# Case Study: A Nanobody Against an Acyl Carrier Protein

The target is an acyl carrier protein from Sporadotrichida, possibly one domain of a longer chain. The binder is a nanobody, and both chains are numbered sequentially from their first residue.

Target sequence: MVRHDGEYYADPMNVSERFIRLVALHDNVKDPSAVTLKSSFDQLHLNSLDISEILLAAEREFDLEISDDDCESFHSVNDVVEFLVRNFHTK

Starting nanobody sequence: QVQLVESGGGLVQAGDSLRLACAASGITSSLFAMGWFRQAPGKEREYIARILWSLGSTYYADSVKGRYTISRDNAKNTAYLQMNSLKPEDTANYYCAAEVFGSSESPDDGFDYWGQGTQVTVSS

All structures and binding effects described here come from a prediction model; none has been measured in the laboratory.

The modelled site combines helical target residues, among them Pro12, Met13, Ser16, Glu17, Ile20 and Arg21, with a loop running from Val35 to Lys38. Ser33 and Val81 lie in helices nearby. The surface is mixed: Met13, Ile20, Leu37 and Val81 offer nonpolar contact, while Glu17 and Arg21 carry opposite charges.

The nanobody meets this surface with three loops. In CDR1, Phe32 packs among Met13, Ser16, Glu17, Ile20 and Leu37. In CDR2, the side chain of Arg50 hydrogen-bonds to the backbone of Ser33 and Val35, Leu52 packs on Glu17 and Ile20, and the stretch from Ser54 to Ser57 makes backbone hydrogen bonds to Glu17. In CDR3, Phe101 packs on Pro12, Met13, Ser16 and Leu37, while Glu99 hydrogen-bonds to the backbone of Leu37.

Each mutant below is compared with the parent, meaning the best design so far.

## 1. Leu52→Phe, Trp53→Met and Ser57→Asp

This triple swap in CDR2 is computed to be favorable, and the mutant becomes the new parent. Phe52 still packs on the target's Glu17 and Ile20, as Leu52 does, and residue 53 has only marginal contact with Glu17 before and after. The clearest change is at 57: Ser57 hydrogen-bonds to Glu17 and Arg21, whereas Asp57 forms a salt bridge with Arg21, despite sitting near the like-charged Glu17. That new charge pairing may help, but the swaps arrive together and their effects cannot be separated.

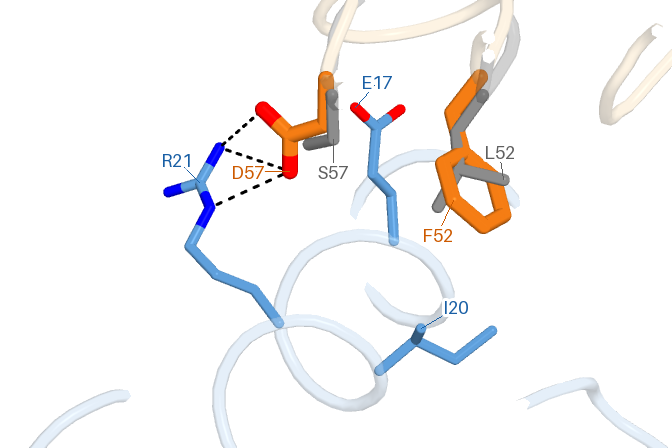
Ser57→Asp and Leu52→Phe near target residues Glu17, Ile20 and Arg21, with the old side chains in gray, the new ones in orange and the target in blue. Here and below, any dashes link polar atoms that lie close in one sampled model; some don't hold up in repeat predictions, and the text doesn't count them.

## 2. Arg50→Gln, Leu55→Ala and Glu99→Ile

Together these swaps are predicted to be severely damaging, so the parent stands. In the parent, Arg50 hydrogen-bonds to the backbone of the target's Ser33 and Val35, Leu55 packs on Glu17 and Arg18, and Glu99 packs on Leu37. The model finds no reliable placement for the replacements, so their contacts cannot be read. Each swap shortens a side chain or removes its charge, which could weaken the fit, but this mutant does not show which one matters.

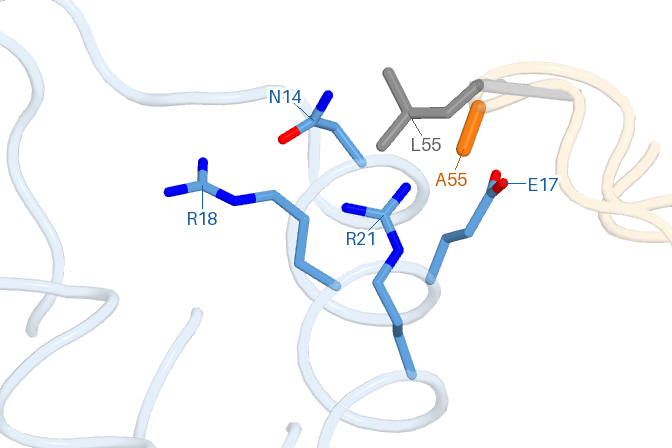
Leu55→Ala, laid onto the earlier design's pose, near target residues Asn14, Glu17, Arg18 and Arg21.

## 3. Phe52→Val

At the center of CDR2, this single swap is computed to be highly unfavorable, and Phe52 stays in the parent. Phe52 packs on Glu17 and Ile20 of the target; Val52 keeps Glu17 but loses Ile20. The smaller side chain probably fails to fill the space beside that nonpolar residue. Contacts elsewhere slip too, including the hydrogen bond from Arg50 to the backbone of Ser33.

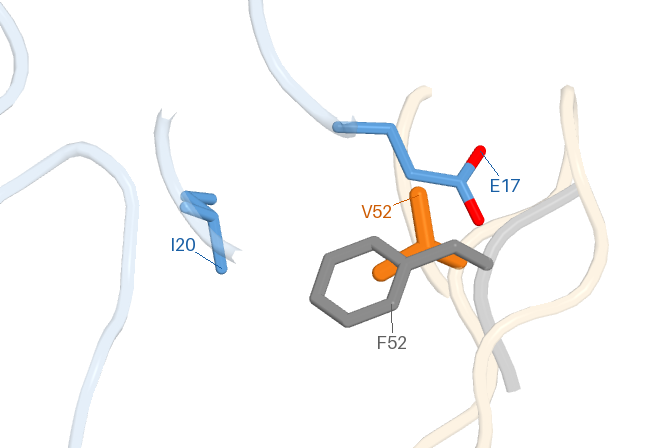
Phe52→Val beside target residues Glu17 and Ile20.

## 4. Phe101→Tyr

In CDR3, exchanging Phe101 for tyrosine is predicted to be tolerated, with binding about level with the parent, which is kept. Both side chains pack on the target's Pro12, Met13 and Leu37. Tyrosine preserves the aromatic ring and adds a hydroxyl, and the unchanged contacts suggest that this extra polar group is accommodated without clear gain or cost.

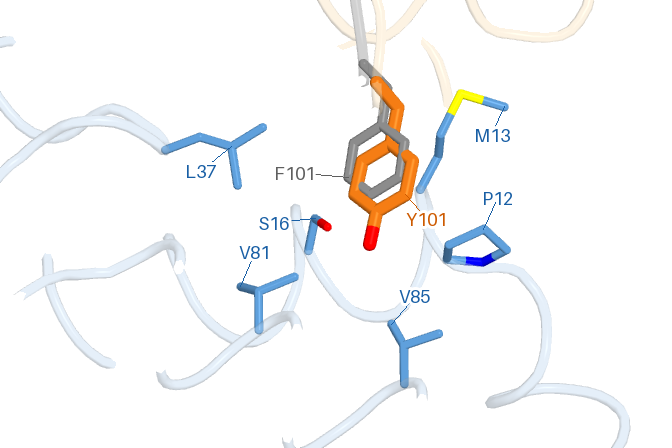
Phe101→Tyr among target residues Pro12, Met13, Ser16, Leu37, Val81 and Val85.

## 5. Phe101→Leu

The same CDR3 position now receives leucine, and this mutant too is computed to be neutral; the parent is unchanged. Leu101 packs on the same target residues as Phe101: Pro12, Met13 and Leu37. An aromatic ring therefore seems unnecessary here, probably because a sizeable aliphatic side chain can also cover this largely nonpolar patch.

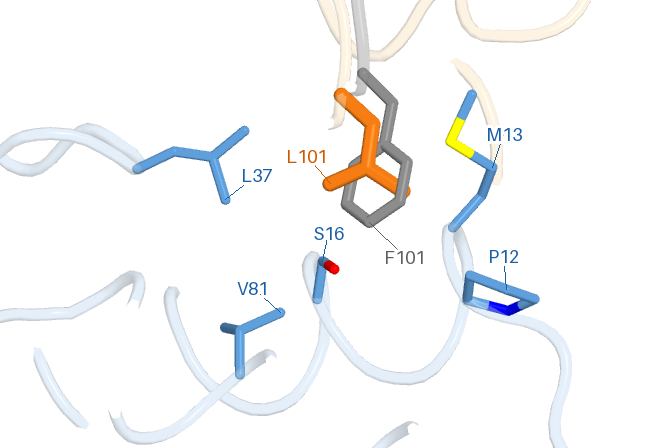
Phe101→Leu among target residues Pro12, Met13, Ser16, Leu37 and Val81.

## 6. Phe101→Lys

Placing lysine at 101 is predicted to be severely damaging, and the parent keeps Phe101. The parent's side chain packs on Pro12, Met13 and Leu37 of the target, but the model cannot settle on a pose for the lysine mutant. A likely reason is charge: lysine is long enough to reach the patch, but its positive end is poorly suited to nonpolar surroundings.

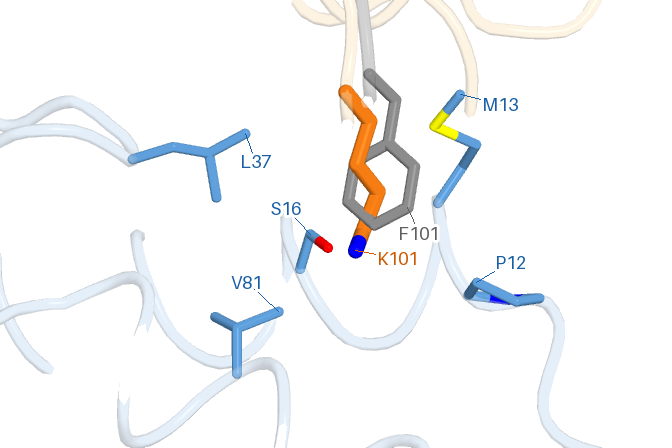
Phe101→Lys near target residues Pro12, Met13, Ser16, Leu37 and Val81.

## 7. Ser30→Met, Leu55→Trp and Phe101→Tyr

This combination across all three loops is computed to be strongly unfavorable, leaving the parent in place. Ser30 lies at the edge of the target's Met13, Leu55 packs on Glu17 and Arg18, and Phe101 covers Pro12, Met13 and Leu37. The mutant has no dependable pose. Since Phe101→Tyr is tolerated alone, suspicion falls on the bulkier side chains at 30 and 55, singly or together, but the mutant does not separate them.

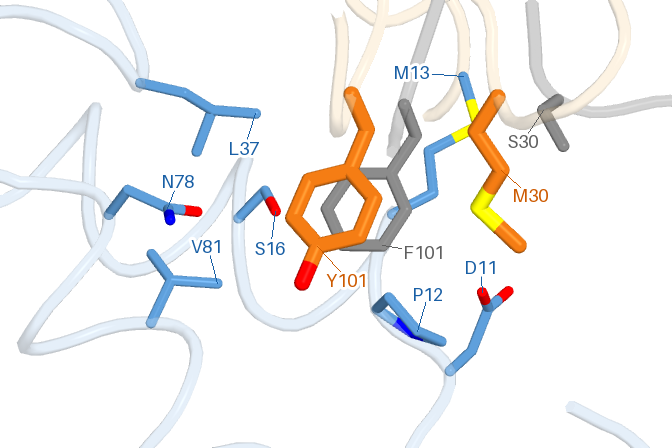
Phe101→Tyr and Ser30→Met near target residues Asp11, Pro12, Met13, Ser16, Leu37, Asn78 and Val81.

## 8. Phe32→Tyr

For this CDR1 residue, the change to tyrosine is predicted to be severely damaging, so Phe32 remains. In the parent it packs among Met13, Ser16, Glu17, Ile20 and Leu37 of the target. The mutant's pose is too uncertain to show what replaces those contacts. The swap adds only a hydroxyl, so the added polarity or size is probably unwelcome in this snug, partly nonpolar setting.

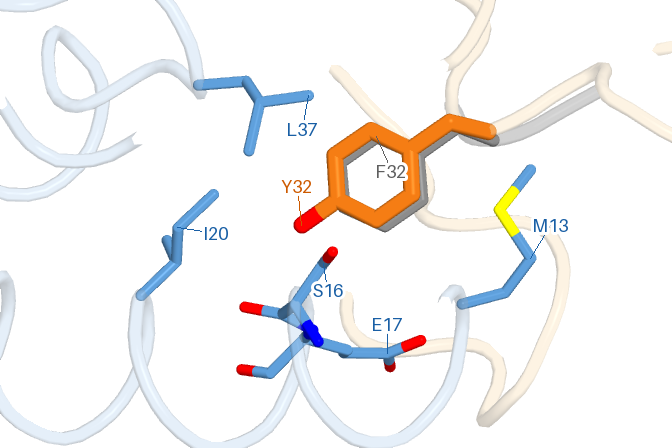
Phe32→Tyr among target residues Met13, Ser16, Glu17, Ile20 and Leu37.

## 9. Arg50→Leu

Replacing Arg50 in CDR2 with leucine is computed to be highly unfavorable, and the parent retains arginine. The side chain of Arg50 hydrogen-bonds to the backbone of the target's Ser33 and Val35. Leucine cannot make hydrogen bonds through its side chain, which probably explains much of the loss, although the mutant's own arrangement is not resolved with confidence.

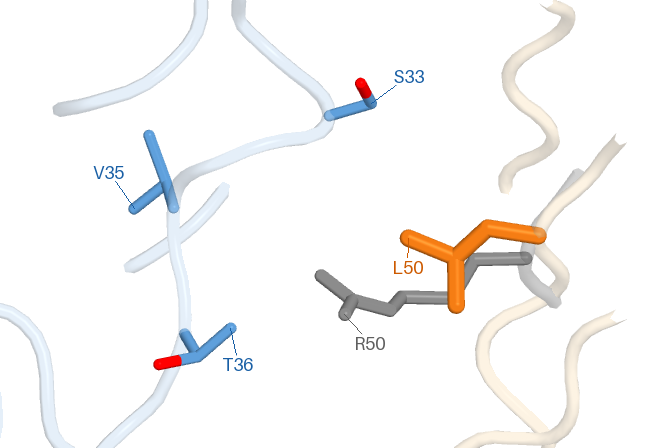
Arg50→Leu near target residues Ser33, Val35 and Thr36.

## 10. Leu31→Ile, Leu55→Val and Phe101→Leu

These three swaps, all to nonpolar side chains, are together predicted to be severely damaging; the parent carries on unchanged. Leu31 makes only slight contact with the target's Met13, while Leu55 packs on Glu17 and Arg18. No trustworthy pose emerges for the mutant. Phe101→Leu is tolerated alone, so the trouble more likely involves Ile31, Val55 or the combination, and the contacts do not say which.

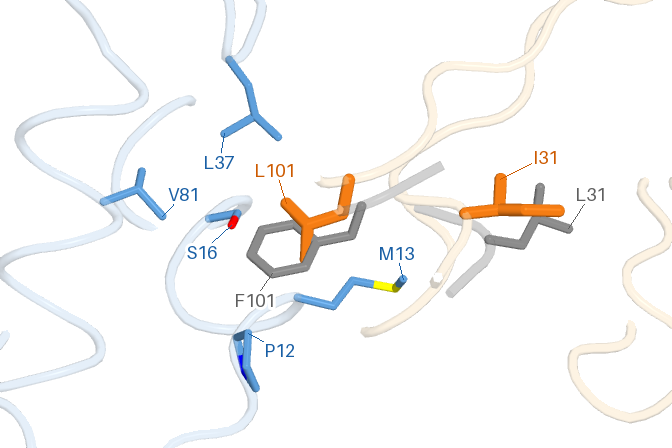
Phe101→Leu and Leu31→Ile near target residues Pro12, Met13, Ser16, Leu37 and Val81.

## 11. Ser30→Asn

With asparagine in place of Ser30 in CDR1, the mutant is computed to be favorable and becomes the new parent, carrying Asn30 forward. Its contacts offer little explanation: serine and asparagine alike only graze Met13 of the target, and no other contact changes. Asparagine is larger but still polar and uncharged, which evidently suits this edge position in the model, for reasons the contacts leave open.

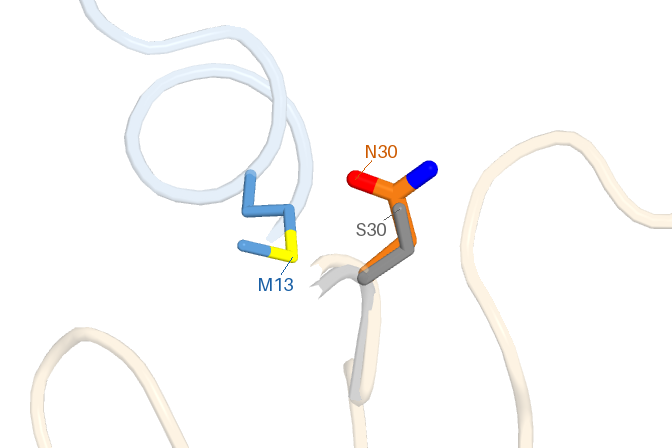
Ser30→Asn beside target residue Met13.

## 12. Leu55→Ser

Serine at position 55 is predicted to be severely damaging, and the parent keeps leucine. Leu55 combines a backbone hydrogen bond to the target's Glu17 with side-chain packing on Glu17 and Arg18. The mutant has no confidently modelled pose. The likeliest inference is one of size: serine's short side chain offers much less surface for packing here.

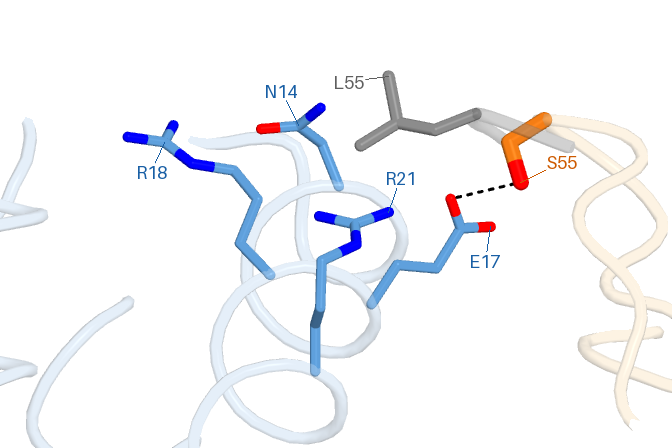
Leu55→Ser near target residues Asn14, Glu17, Arg18 and Arg21.

## 13. Phe32→Ile, Leu55→Ile and Gly56→Pro

This triple mutant is computed to be unfavorable, though not drastically so, and the parent stays. Ile32 keeps much of the packing of Phe32 but loses Ile20 of the target, while Ile55 retains its contacts with Glu17 and Arg18 and adds Arg21. Pro56 loses the backbone hydrogen bond that Gly56 makes to Glu17, and Asp57 loses its contacts with Glu17 as well. Proline's rigid ring may disturb this turn, but the swaps are not tested separately here.

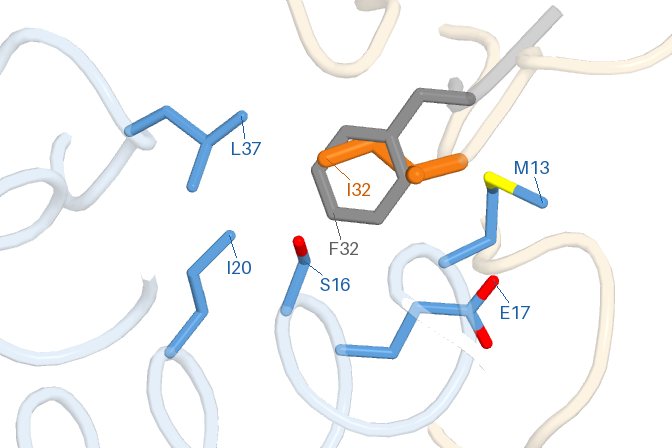
Phe32→Ile near target residues Met13, Ser16, Glu17, Ile20 and Leu37.

## 14. Phe32→Leu

Leucine at position 32 is predicted to be advantageous, and the mutant becomes the new parent. Leu32 packs on the target's Met13, Ser16 and Leu37 but gives up Glu17 and Ile20. Elsewhere, Tyr47 gains a side-chain hydrogen bond to the backbone of Ser33, while Glu99 no longer packs on Leu37 and Phe101 moves off Met13. Leucine's nonpolar character suits the contacts it keeps, but this mixed exchange does not fully explain the gain.

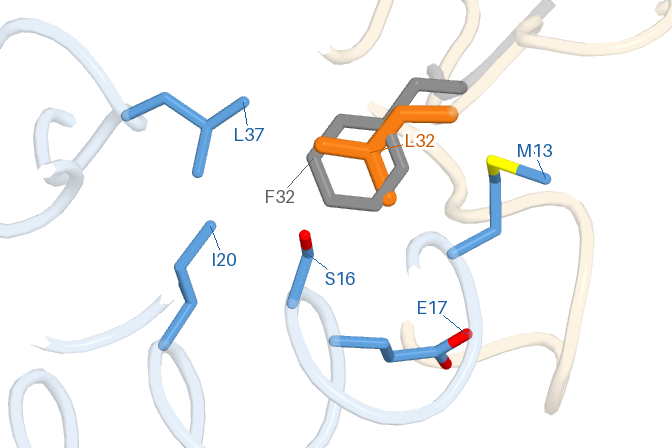
Phe32→Leu among target residues Met13, Ser16, Glu17, Ile20 and Leu37.

## 15. Leu55→Glu, Phe101→Tyr and Asp108→Glu

Taken together, these swaps are computed to be neutral, so the parent is retained. Glu55 keeps the backbone hydrogen bond to Glu17 and the packing on Glu17 and Arg18, then adds a hydrogen bond to Asn14 and a salt bridge with Arg21 of the target. It also places like charge near Glu17, which may offset those gains. Tyr101 packs as Phe101 does, on Pro12, Leu37 and Val81, and residue 108 has no steady target contact either way.

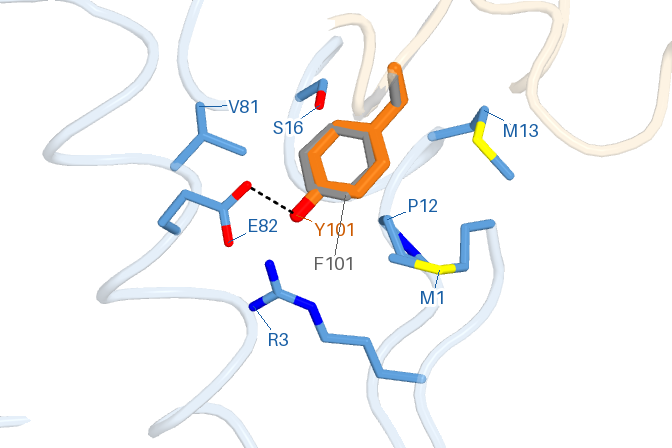
Phe101→Tyr near target residues Met1, Arg3, Pro12, Met13, Ser16, Val81 and Glu82.

## 16. Leu55→Glu

Tested alone, glutamate at 55 is predicted to be tolerated, neither clearly better nor worse than the parent, which keeps Leu55. The new contacts with Asn14 and Arg21 of the target appear again, as does the like charge near Glu17. A plausible reading is that attraction to Arg21 and repulsion from Glu17 roughly cancel.

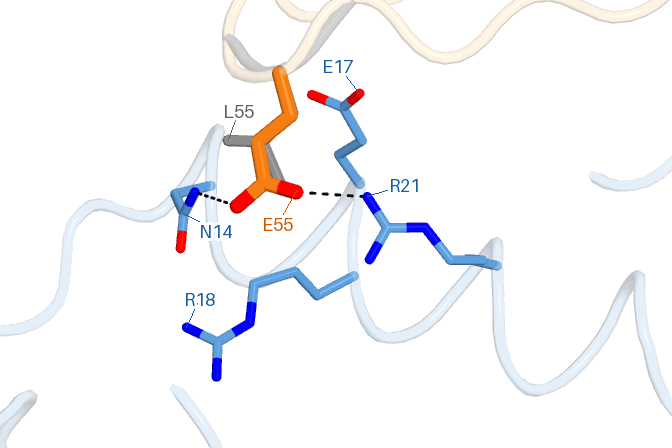
Leu55→Glu near target residues Asn14, Glu17, Arg18 and Arg21.

## 17. Asp57→Lys

Reversing the charge at 57 is computed to be unfavorable, and Asp57 remains in the parent. Asp57 forms a salt bridge with the target's Arg21; Lys57 instead puts positive charge near that arginine. The backbone hydrogen bond to Glu17 and the packing there survive, so the loss probably reflects repulsion replacing attraction at Arg21.

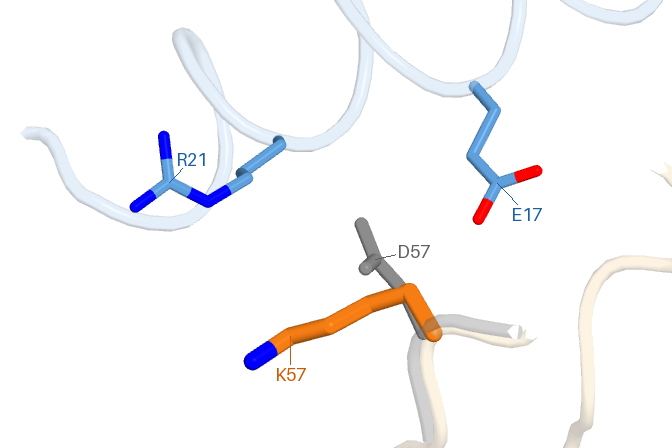
Asp57→Lys beside target residues Glu17 and Arg21.

## 18. Asn30→Tyr, Leu55→Ile and Asp57→Leu

This mutant, changed in CDR1 and CDR2, is predicted to be severely damaging, and the parent again stands. Asn30 only skims Met13 of the target, Leu55 packs on Glu17 and Arg18, and Asp57 holds the salt bridge with Arg21. The new side chains have no reliable modelled positions. Leucine at 57 cannot form that salt bridge, a likely contributor, but the swaps at 30 and 55 may also matter.

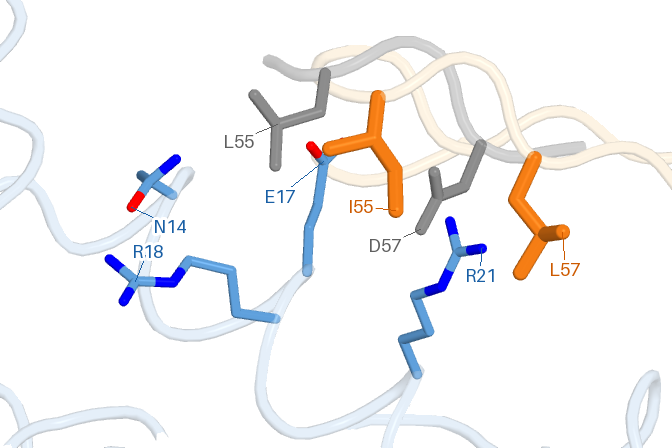
Leu55→Ile and Asp57→Leu near target residues Asn14, Glu17, Arg18 and Arg21.

## The final design

The best design is the parent that emerges from Phe32→Leu. It differs from the starting nanobody by Ser30→Asn, Phe32→Leu, Leu52→Phe, Trp53→Met and Ser57→Asp, and its binding is predicted to be far better than the start, with a confidently modelled interface.

Final nanobody sequence: QVQLVESGGGLVQAGDSLRLACAASGITSNLLAMGWFRQAPGKEREYIARIFMSLGDTYYADSVKGRYTISRDNAKNTAYLQMNSLKPEDTANYYCAAEVFGSSESPDDGFDYWGQGTQVTVSS

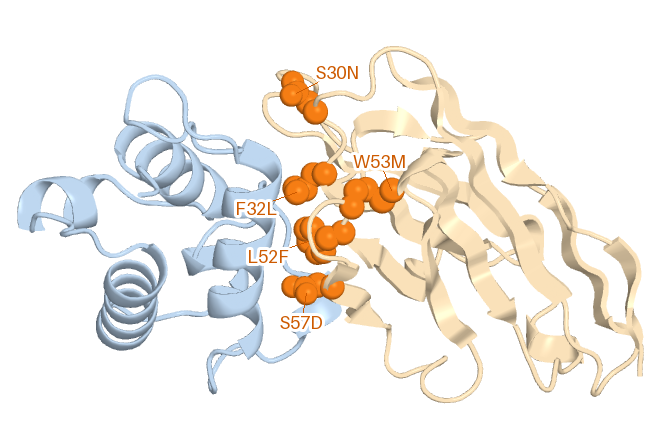
The whole final complex, with the target in pale blue, the nanobody in pale orange and the side chains that differ from the start as orange spheres.

## What this target wants from a binder

The predictions favor a binder that combines nonpolar packing with a few well-placed polar contacts. At position 32, against Met13, Ser16 and Leu37, they favor leucine over phenylalanine and disfavor tyrosine; isoleucine appears only in an unfavorable combination. At 101, beside Pro12, Leu37 and Val81, phenylalanine, tyrosine and leucine perform about equally, so the position accepts a sizeable aromatic or aliphatic side chain but not the charge of lysine.

Position 52 needs enough bulk to cover Glu17 and Ile20. Phenylalanine serves well and valine falls short, while the benefit of phenylalanine over the original leucine is not isolated.

Position 50 calls for arginine, whose side chain hydrogen-bonds to the backbone of Ser33 and Val35. Leucine there is strongly disfavored, and glutamine appears only in a failed combination. At 57, facing Arg21, the predictions favor the negative charge of aspartate over the positive charge of lysine. Its advantage over serine is seen only alongside other swaps.

Position 55 accepts leucine or glutamate, but not the short, polar serine. Alanine, valine, isoleucine and tryptophan all occur in unfavorable combinations, so their individual effects remain uncertain. The neighboring glycine at 56 makes a backbone hydrogen bond to Glu17 and is best kept, although proline there is tested only with other swaps. At 30, asparagine is preferred to serine for reasons the contacts do not reveal.

In short, the predictions favor filling the nonpolar patches without burying charge, keeping arginine at 50, and placing negative rather than positive charge opposite Arg21.